The starting design is a 72-residue minibinder against a glycosyltransferase 61 catalytic domain-containing protein from Lamiales. The target sequence may represent just one domain of that protein.

Target: MNEAQIADMGRNMGFDVVVREMDWNVLKVAQFVNSFDVMMGVHGAGLTNMVFLPERAVLIQIIPFGLDLLAKSFYQLPANDMEFRYLEYNVSLNESSLLGKYPVHSEFYRAPVGVQNKGWHGFRSVYMDNQDVNLDLTNFRETLLKALKLLSS

Starting design: SLFPQPKNPEEVIENVKKRLYDSGRKRGMSEEEAEKYADEMLEAIKENAFKGGKLIFIRPSGKTLEEYLKKQ

This is the structural model for those sequences.
């Protein structure tokens, strides 16, 4: 993902922005994450670090093309249960490396759920292991502004 | 952070445990079930179950946030 460009956009808006993998012990991770008010990332196990966010913080889940059903089941309900504010950014095909990889009428574009029903390993390979995303910063800015507005209210 | 928060990492962990307990209770768990749930989830967290991928973190100052939102 274009994390550096997203981080530069946030810094140009006047905010402290840090891009990081959580590879510390739990005490360091907890202290670090608790010092921030917004956390965002692509759908994955790293988003469970949301538990360390302060109350009324905002989680933004970035959902790759074709993963919307799976991603909601993992993070939307737990975020609501722990009283975090939850936003999604649904990646369009134009923001995905999947664009142009398959024939135009491919089931991979039309019906990702149908691909999932035919086999988990094939679904995982296409949408999780072999999809890269590059967010349109103009489109993503709107989601970021929603998050920042929630912090002020 | 815009909100009052504990700064001590052990306090952060204790607050997480309390919030997990409260979440279990909201979902209909008994006090014993919710306590067990909170302990098990916290143990899984301590085993680094949540590693993976780059994350982006934002920390606005109160003045900076207000000034930015006025420009929108």
């Amino acid at each position: 993902m274009n994390e550096a460009q997203i981080a530069d956009m946030g810094r140009n808006m006047g905010f402290d922005v840090v891009v990081r993998e959580m590879d510390w012990n739990v005490l360091k991770v907890a202290q670090f994450v608790n010092s921030f008010d917004v956390m965002m990332g692509v759908h994955g196990a790293g988003l469970t670090n949301m538990v360390f966010l302060p109350e009324r913080a905002v989680l933004i889940q970035i959902i790759p093309f074709g993963l919307d059903l799976l991603a909601k089941s993992f993070y939307q309900l737990p975020a609501n249960d722990m009283e975090f504010r939850y936003l999604e950014y649904n990646v369009s095909l134009n923001e995905s490396s999947l664009l142009g990889k398959y024939p135009v009428h491919s089931e991979f574009y039309r019906a990702p759920v149908g691909v999932q029903n035919k086999g988990w390993h094939g679904f995982r390979s296409v949408y999780m292991d072999n999809q890269d995303v590059n967010l349109d910063l103009t489109n993503f800015r709107e989601t970021l502004l929603k998050a920042l507005k929630l912090l002020s209210s | 952070s815009l909100f009052p928060q504990p700064k001590n990492p052990e306090e952060v962990i204790e607050n997480v445990k309390k919030r997990l307990y409260d979440s279990g209770r909201k979902r209909g768990m008994s006090e014993e079930e919710a306590e067990k749930y909170a302990d098990e989830m916290l143990e899984a967290i301590k085993e680094n179950a949540f590693k993976g991928g780059k994350l982006i973190f934002i920390r606005p100052s109160g003045k900076t946030l207000e000034e930015y939102l006025k420009k929108q």

The binder's strand, L55 to R59, pairs with target strands on both sides through backbone hydrogen bonds. Helices 1 and 2 cover a largely hydrophobic surface around target V26, A30, V51 and F52. Helix 3 lies against target F15 and the target's C-terminal helix, while the binder's N-terminal loop reaches target D37. All structures here are predictions, and every effect on binding is judged from the modelled interface rather than measured.

## Step 1: S1K+R19Y

Binder S1 hydrogen-bonds to target D37. R19, in helix 1, bonds to the backbone of target L53 and M82 and rests against E55 and F84. Computed binding goes down, so the starting design remains the parent. K1 touches target S35, Y19 keeps only target M82, and the salt bridge from binder K26 to target E83 disappears. Removing a positive charge beside an acidic patch may be the cost, although the two substitutions cannot be separated.

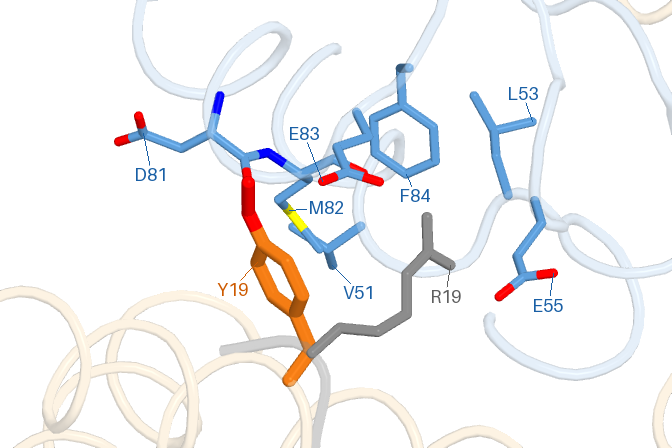
R19Y, with the old side chain in gray, the new one in orange, and target V51, L53, E55, D81, M82, E83 and F84 in blue. These views use one predicted model apiece and draw its polar contacts as dashes; a bond that most other predictions lack is treated as absent in the text.

## Step 2: S1P+Q5Y

Both positions lie in the N-terminal loop, where S1 bonds to target D37 and Q5 grazes target N34. Predicted stability is about the same, and the parent stays. P1 has no lasting contact, while Y5 lies against target N34 and S35. The added ring contact may offset the lost hydrogen bond, or neither may matter much.

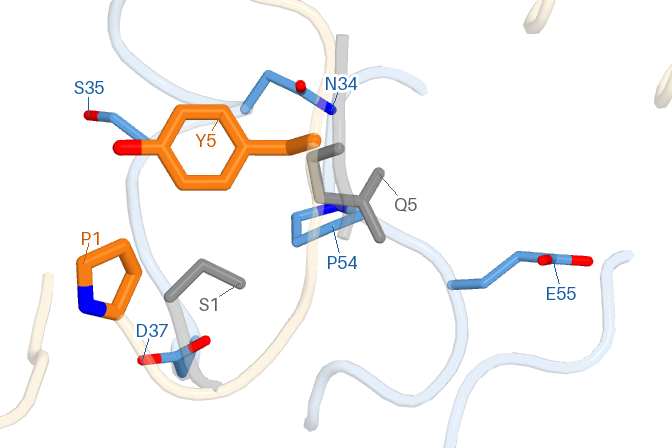
Q5Y and S1P beside target N34, S35, D37, P54 and E55.

## Step 3: F57L+Q72N

Strand residue F57 sits among target M22, F32, V33, F36 and M39, and the terminal Q72 brushes target L145. Computed binding holds level, and the pair is not kept. L57 retains the backbone bond to target V18 and contact with F32, F36 and M39, while N72 has no steady partner. A smaller hydrophobic side chain seems adequate for this pocket.

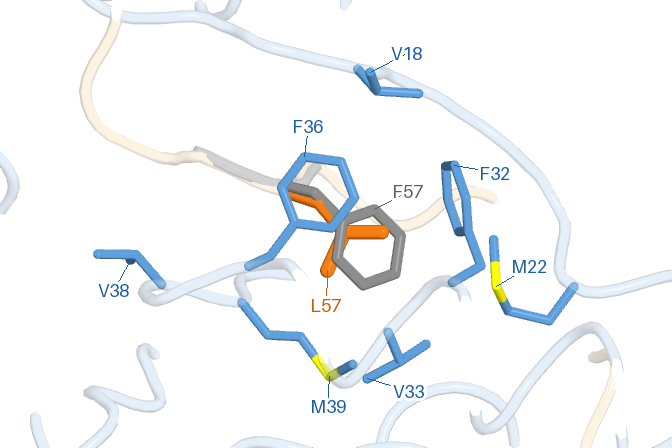
F57L among target V18, M22, F32, V33, F36, V38 and M39.

## Step 4: F50G+T64R

F50, in the loop before the strand, makes no consistent target contact. T64, in helix 3, touches target G14 and F15. The pair is predicted to stabilize the complex, and this design becomes the parent.

G50 lightly meets target M22, D23 and W24, and R64 keeps the threonine's partners. Binder E10, V12 and A49 gain target L27, F52 and V26 respectively, while a few hydrophobic contacts elsewhere lapse. Glycine's flexible backbone may let the loop and helices settle differently, but either substitution could be responsible.

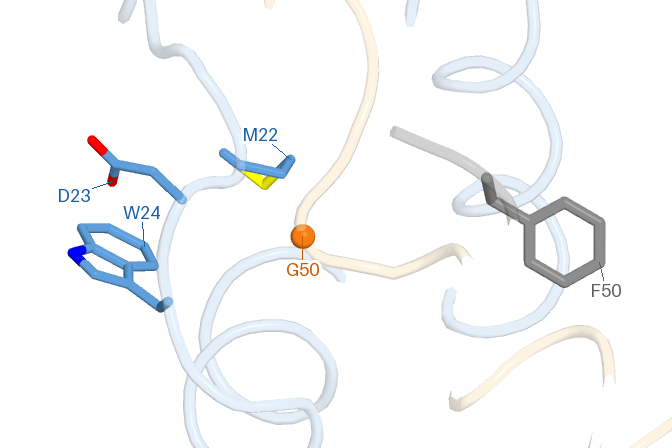
F50G near target M22, D23 and W24, with the old binder laid onto the new pose.

## Step 5: K51R+R59V

Loop residue K51 skims target M22, G46 and N49. R59, at the end of the strand, forms a salt bridge with target D16, hydrogen-bonds to S35 and touches F36. Together the substitutions are predicted to destabilize the complex, and they are dropped.

R51 gains a backbone bond to target M22. V59 still pairs with the backbone of target D16 and touches F36, but valine cannot supply the salt bridge or the bonds to S35. Losing that polar network is the likelier cause.

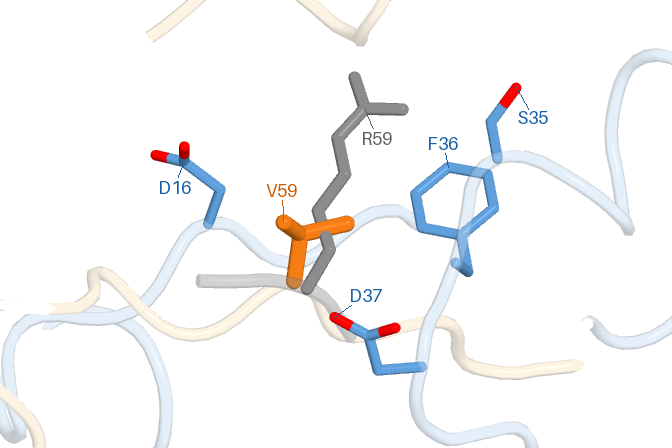
R59V with target D16, S35, F36 and D37.

## Step 6: P9V+R19N

Near the start of helix 1, P9 rests on target L27 and Q31. Further along, R19 bonds to the backbone of target L53 and M82. Computed binding goes down sharply, leaving the parent in place.

V9 keeps the proline's partners, but N19 only just reaches target M82. Binder E10 loses target L27, and binder I13 loses target A30. Altered seating of the helix and the missing positive charge could both contribute.

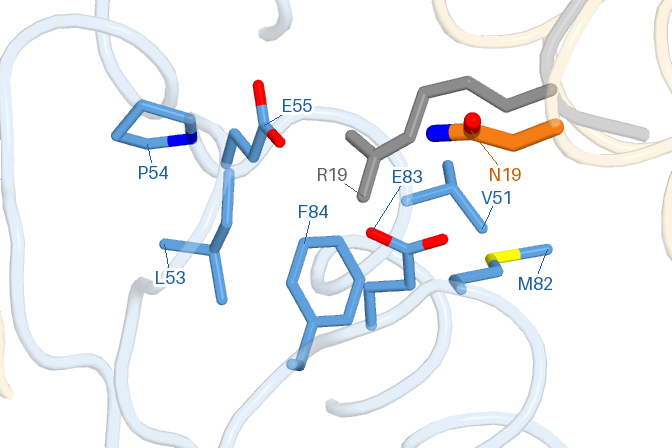
R19N with target V51, L53, P54, E55, M82, E83 and F84.

## Step 7: P60H+Y68I

P60, just past the strand, has only glancing contact with target F15 and D37. Y68, in helix 3, lies on target L151 and S152. There is little change in computed binding, and neither substitution is carried forward.

Both new residues touch target F15, and H60 adds a hydrogen bond from its backbone to target D37. Binder L65 takes over target L151 and S152, which suggests that helix 3 has several comparable ways to sit.

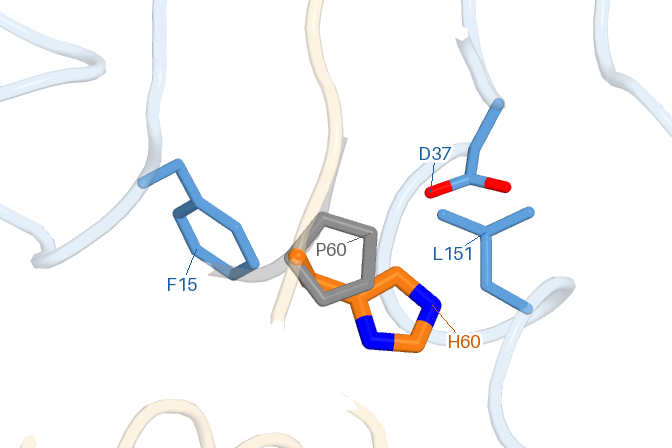
P60H beside target F15, D37 and L151.

## Step 8: P9L

This step changes only P9, the helix 1 residue against target L27 and Q31. Leucine is predicted to destabilize the complex strongly, so proline stays.

L9 touches target L27 but not Q31. As in step 6, binder E10 and I13 lose target L27 and A30. Proline's ring restricts the backbone and often suits a helix's first turn, so it may position this helix in a way that valine and leucine cannot. Its loss could also explain much of step 6.

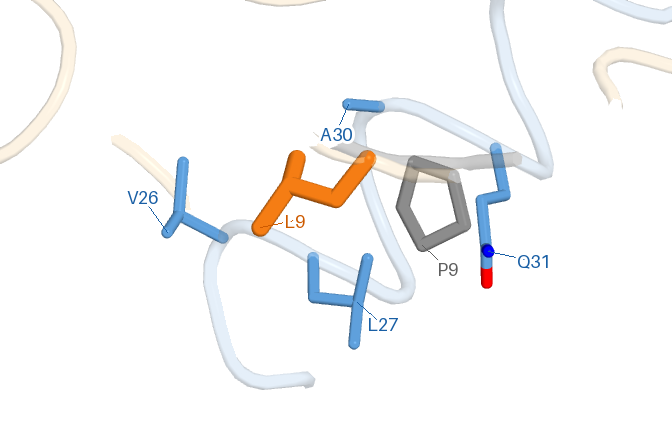
P9L with target V26, L27, A30 and Q31.

## Step 9: V12T+F57G

V12, in helix 1, contacts target A30, N34 and F52, while F57 fills the pocket around target F32, F36 and M39. With both replaced, computed binding goes down and the parent is retained.

T12 keeps target N34 and F52 but loses A30. G57 preserves only the backbone bond to target V18. An emptied hydrophobic pocket is a plausible reason, though the polar threonine may share the blame.

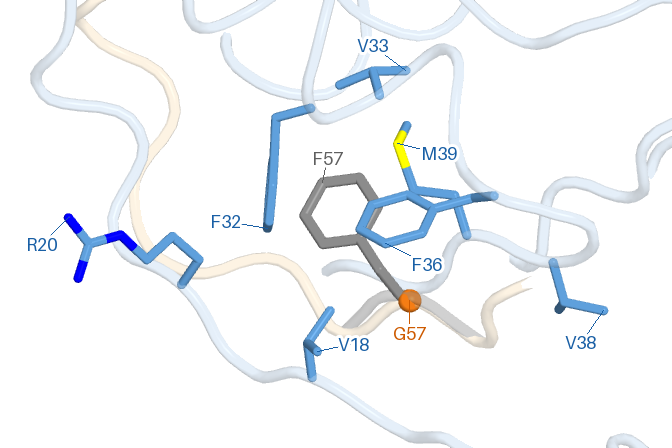
F57G among target V18, R20, F32, V33, F36, V38 and M39.

## Step 10: G52E+L55M

Loop residue G52 grazes target G46. L55 touches that same glycine and pairs with the backbone of target R20. The change is predicted to destabilize the complex and is set aside.

E52 meets target A45, and M55 keeps its pairing while reaching target M22, M39, G41, G46 and L47. Elsewhere, binder A49 loses its bond to target N49, and binder E10 leaves target L27. The wider contacts do not explain the decline, but the loop may need glycine's flexibility, or methionine may crowd the site.

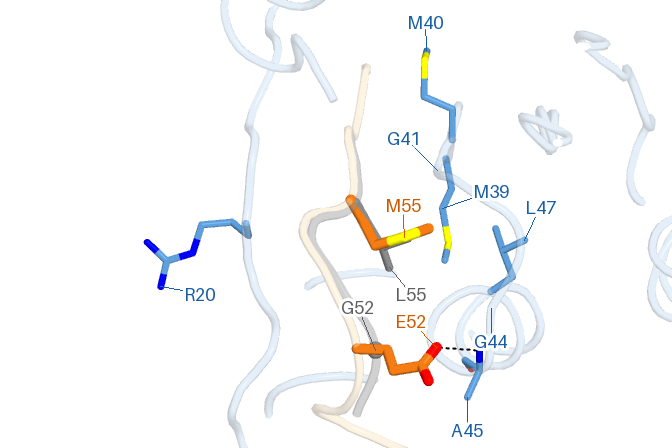
L55M and G52E with target R20, M39, M40, G41, G44, A45 and L47.

## Step 11: F57L

The strand substitution from step 3 now appears alone, replacing a ring that contacts target M22, F32, V33, F36 and M39. Computed binding is essentially unchanged, and the parent keeps F57. L57 holds the backbone bond to target V18 and all those partners except V33. The pocket appears to accept hydrophobic bulk without requiring an aromatic ring.

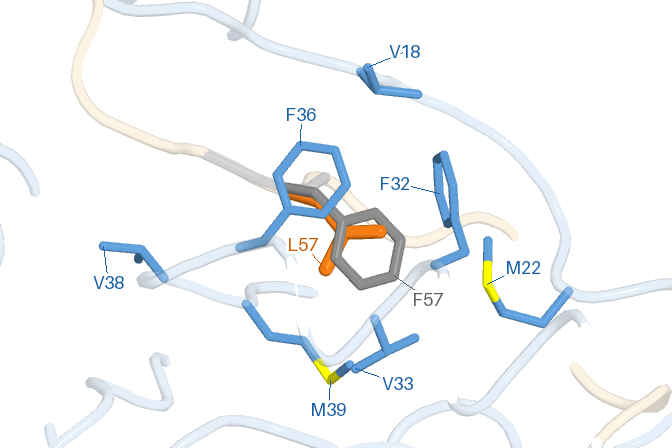
F57L surrounded by target V18, M22, F32, V33, F36, V38 and M39.

## Step 12: L65E

In the parent, helix 3 residue L65 has no persistent contact with the target. The complex is predicted to be about as stable with glutamate, which is not adopted. E65 also finds no partner, so its charge probably stays clear of the interface. The bond from binder A49 to target N49 lapses here too, making that loss a weak explanation for step 10.

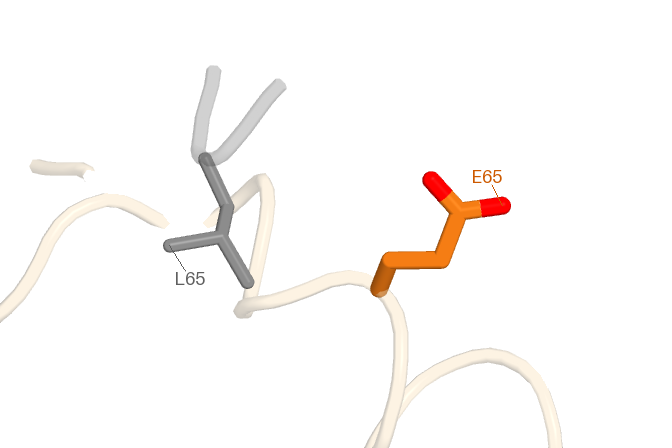
L65E, with the old binder laid onto the new pose and no target residue close enough to draw.

## Step 13: R19K+I45V

R19 bonds to the backbone of target L53 and M82 and touches F84. I45, in helix 2, rests on target V51 and F52. Computed binding stays about where it was, and the parent is unchanged.

V45 keeps both partners, while K19 touches target M82 without the hydrogen bonds. Those bonds therefore seem dispensable. A long, positive side chain may be what suits this acidic neighborhood, although position 19 has only changed alongside other substitutions.

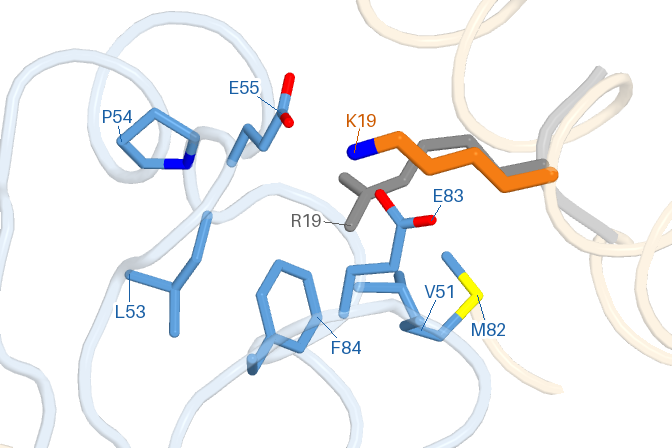
R19K with target V51, L53, P54, E55, M82, E83 and F84.

## Step 14: P4L

P4 lies in the N-terminal loop without a steady target partner. Computed binding goes up by a large margin, and the L4 design becomes the parent.

L4 makes no lasting contact either. However, binder S1 now forms backbone hydrogen bonds with target N34 and F36 and lies against S35. The effect is probably indirect: removing proline's constraint may let the terminus align with the target backbone.

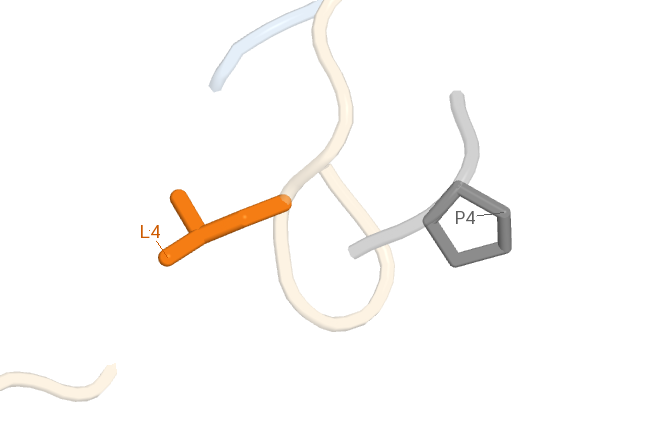
P4L, with the old binder laid onto the new pose and no target residue near enough to show.

## Step 15: I13Y+K54F

I13, in helix 1, touches target V26, L27 and A30. K54, just before the strand, lies along target E3, V19 and E21. These substitutions are predicted to stabilize the complex, and both are carried forward.

Y13 keeps target V26 and L27, while F54 adds target R20 to the lysine's partners. Binder L20, L42 and I45 gain target M82, F52 and T48 respectively, as a few other contacts fade. The benefit could come from a flat ring covering the target strand, from repacked helices, or from both.

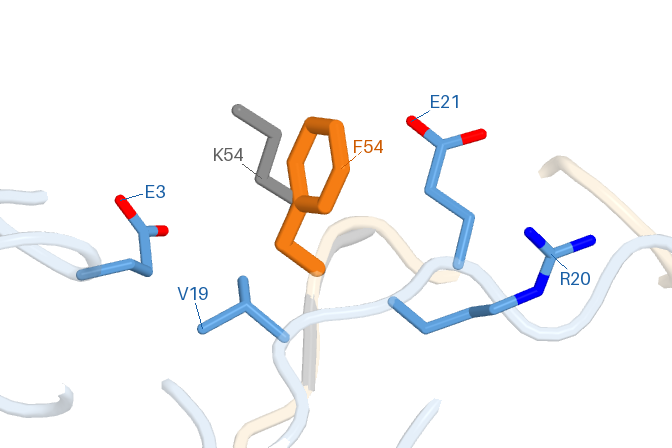
K54F against target E3, V19, R20 and E21.

## Step 16: L20V

L20, in helix 1, leans on target M82. Computed binding goes down with valine, so leucine is retained. V20 still reaches target M82, but the neighboring binder R19 loses its salt bridge to target E55. Valine is shorter, branched close to the backbone and less suited to helices, so it may shift this segment unfavorably.

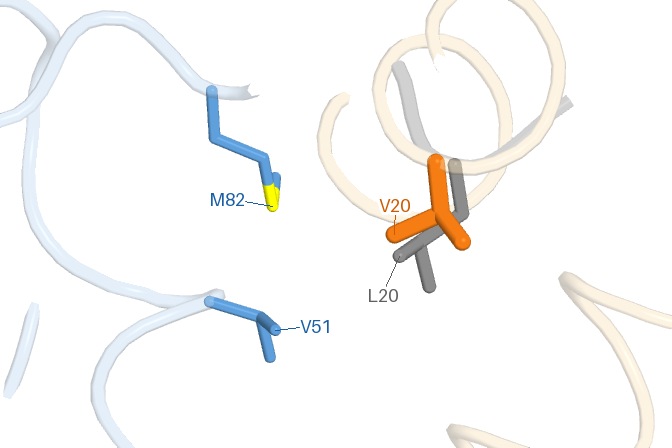
L20V beside target V51 and M82.

## Step 17: V12Y

V12 faces target A30 and N34 from helix 1. The prediction is that tyrosine greatly destabilizes the complex, and it is discarded.

Y12 keeps both partners and adds target F52, and other helix 1 residues gain contacts too. Binder S1, however, loses the contacts with target N34, S35 and F36 that appeared in step 14. The bulky ring probably alters how the helix sits and dislodges the terminus.

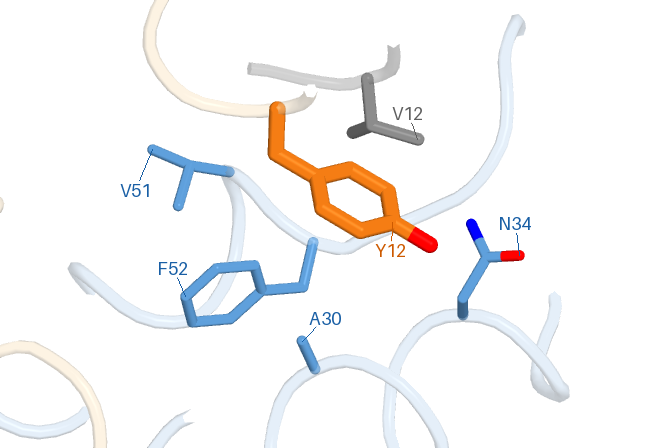
V12Y with target A30, N34, V51 and F52, with the old binder laid onto the new pose.

## The resulting design

The best design is the parent from step 15, carrying P4L+I13Y+F50G+K54F+T64R. Its computed binding is far above that of the starting design, and its interface is predicted with confidence.

Final sequence: SLFLQPKNPEEVYENVKKRLYDSGRKRGMSEEEAEKYADEMLEAIKENAGKGGFLIFIRPSGKRLEEYLKKQ

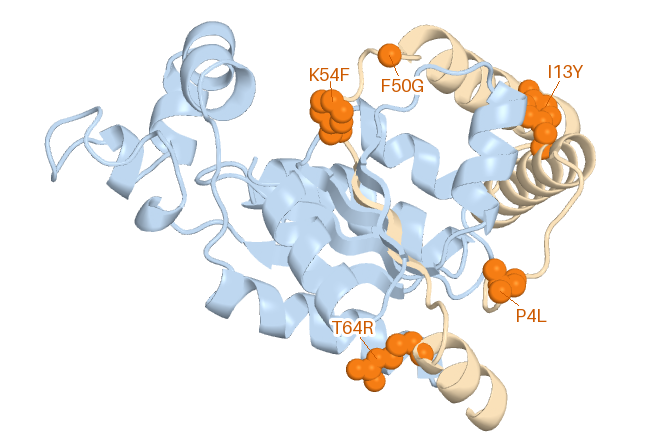
The whole final complex, with the target in pale blue, the binder in pale orange and the side chains that differ from the start as orange spheres.

## What the predictions favor

The modelled interface centers on binder residues 55 to 59, paired between target strands. Position 57 accepts phenylalanine or leucine in the pocket around target F32, F36 and M39, and arginine at 59 suits target D16 and S35. Binder I56 and I58 add hydrophobic contacts, but neither is varied. Designs containing F57G, R59V or G52E+L55M lose computed binding, though each involves paired substitutions.

Along helix 1, the predictions favor proline at 9, a compact valine at 12 and leucine at 20. The clearest substitutions to avoid are P9L and V12Y, followed by L20V. Position 19 appears to prefer arginine or lysine near target E55 and M82.

In the N-terminal loop, leucine is strongly favored over proline at 4, apparently because it lets binder S1 pair with target N34 and F36. F50G+T64R and I13Y+K54F are each favored as a pair, while positions 60, 65, 68 and 72 tolerate the substitutions tried. Overall, the predictions favor a filled hydrophobic pocket, positive side chains beside the target's acidic residues at binder positions 19 and 59, and loops free to settle against the target, with no added bulk that unseats helix 1 or the N-terminus.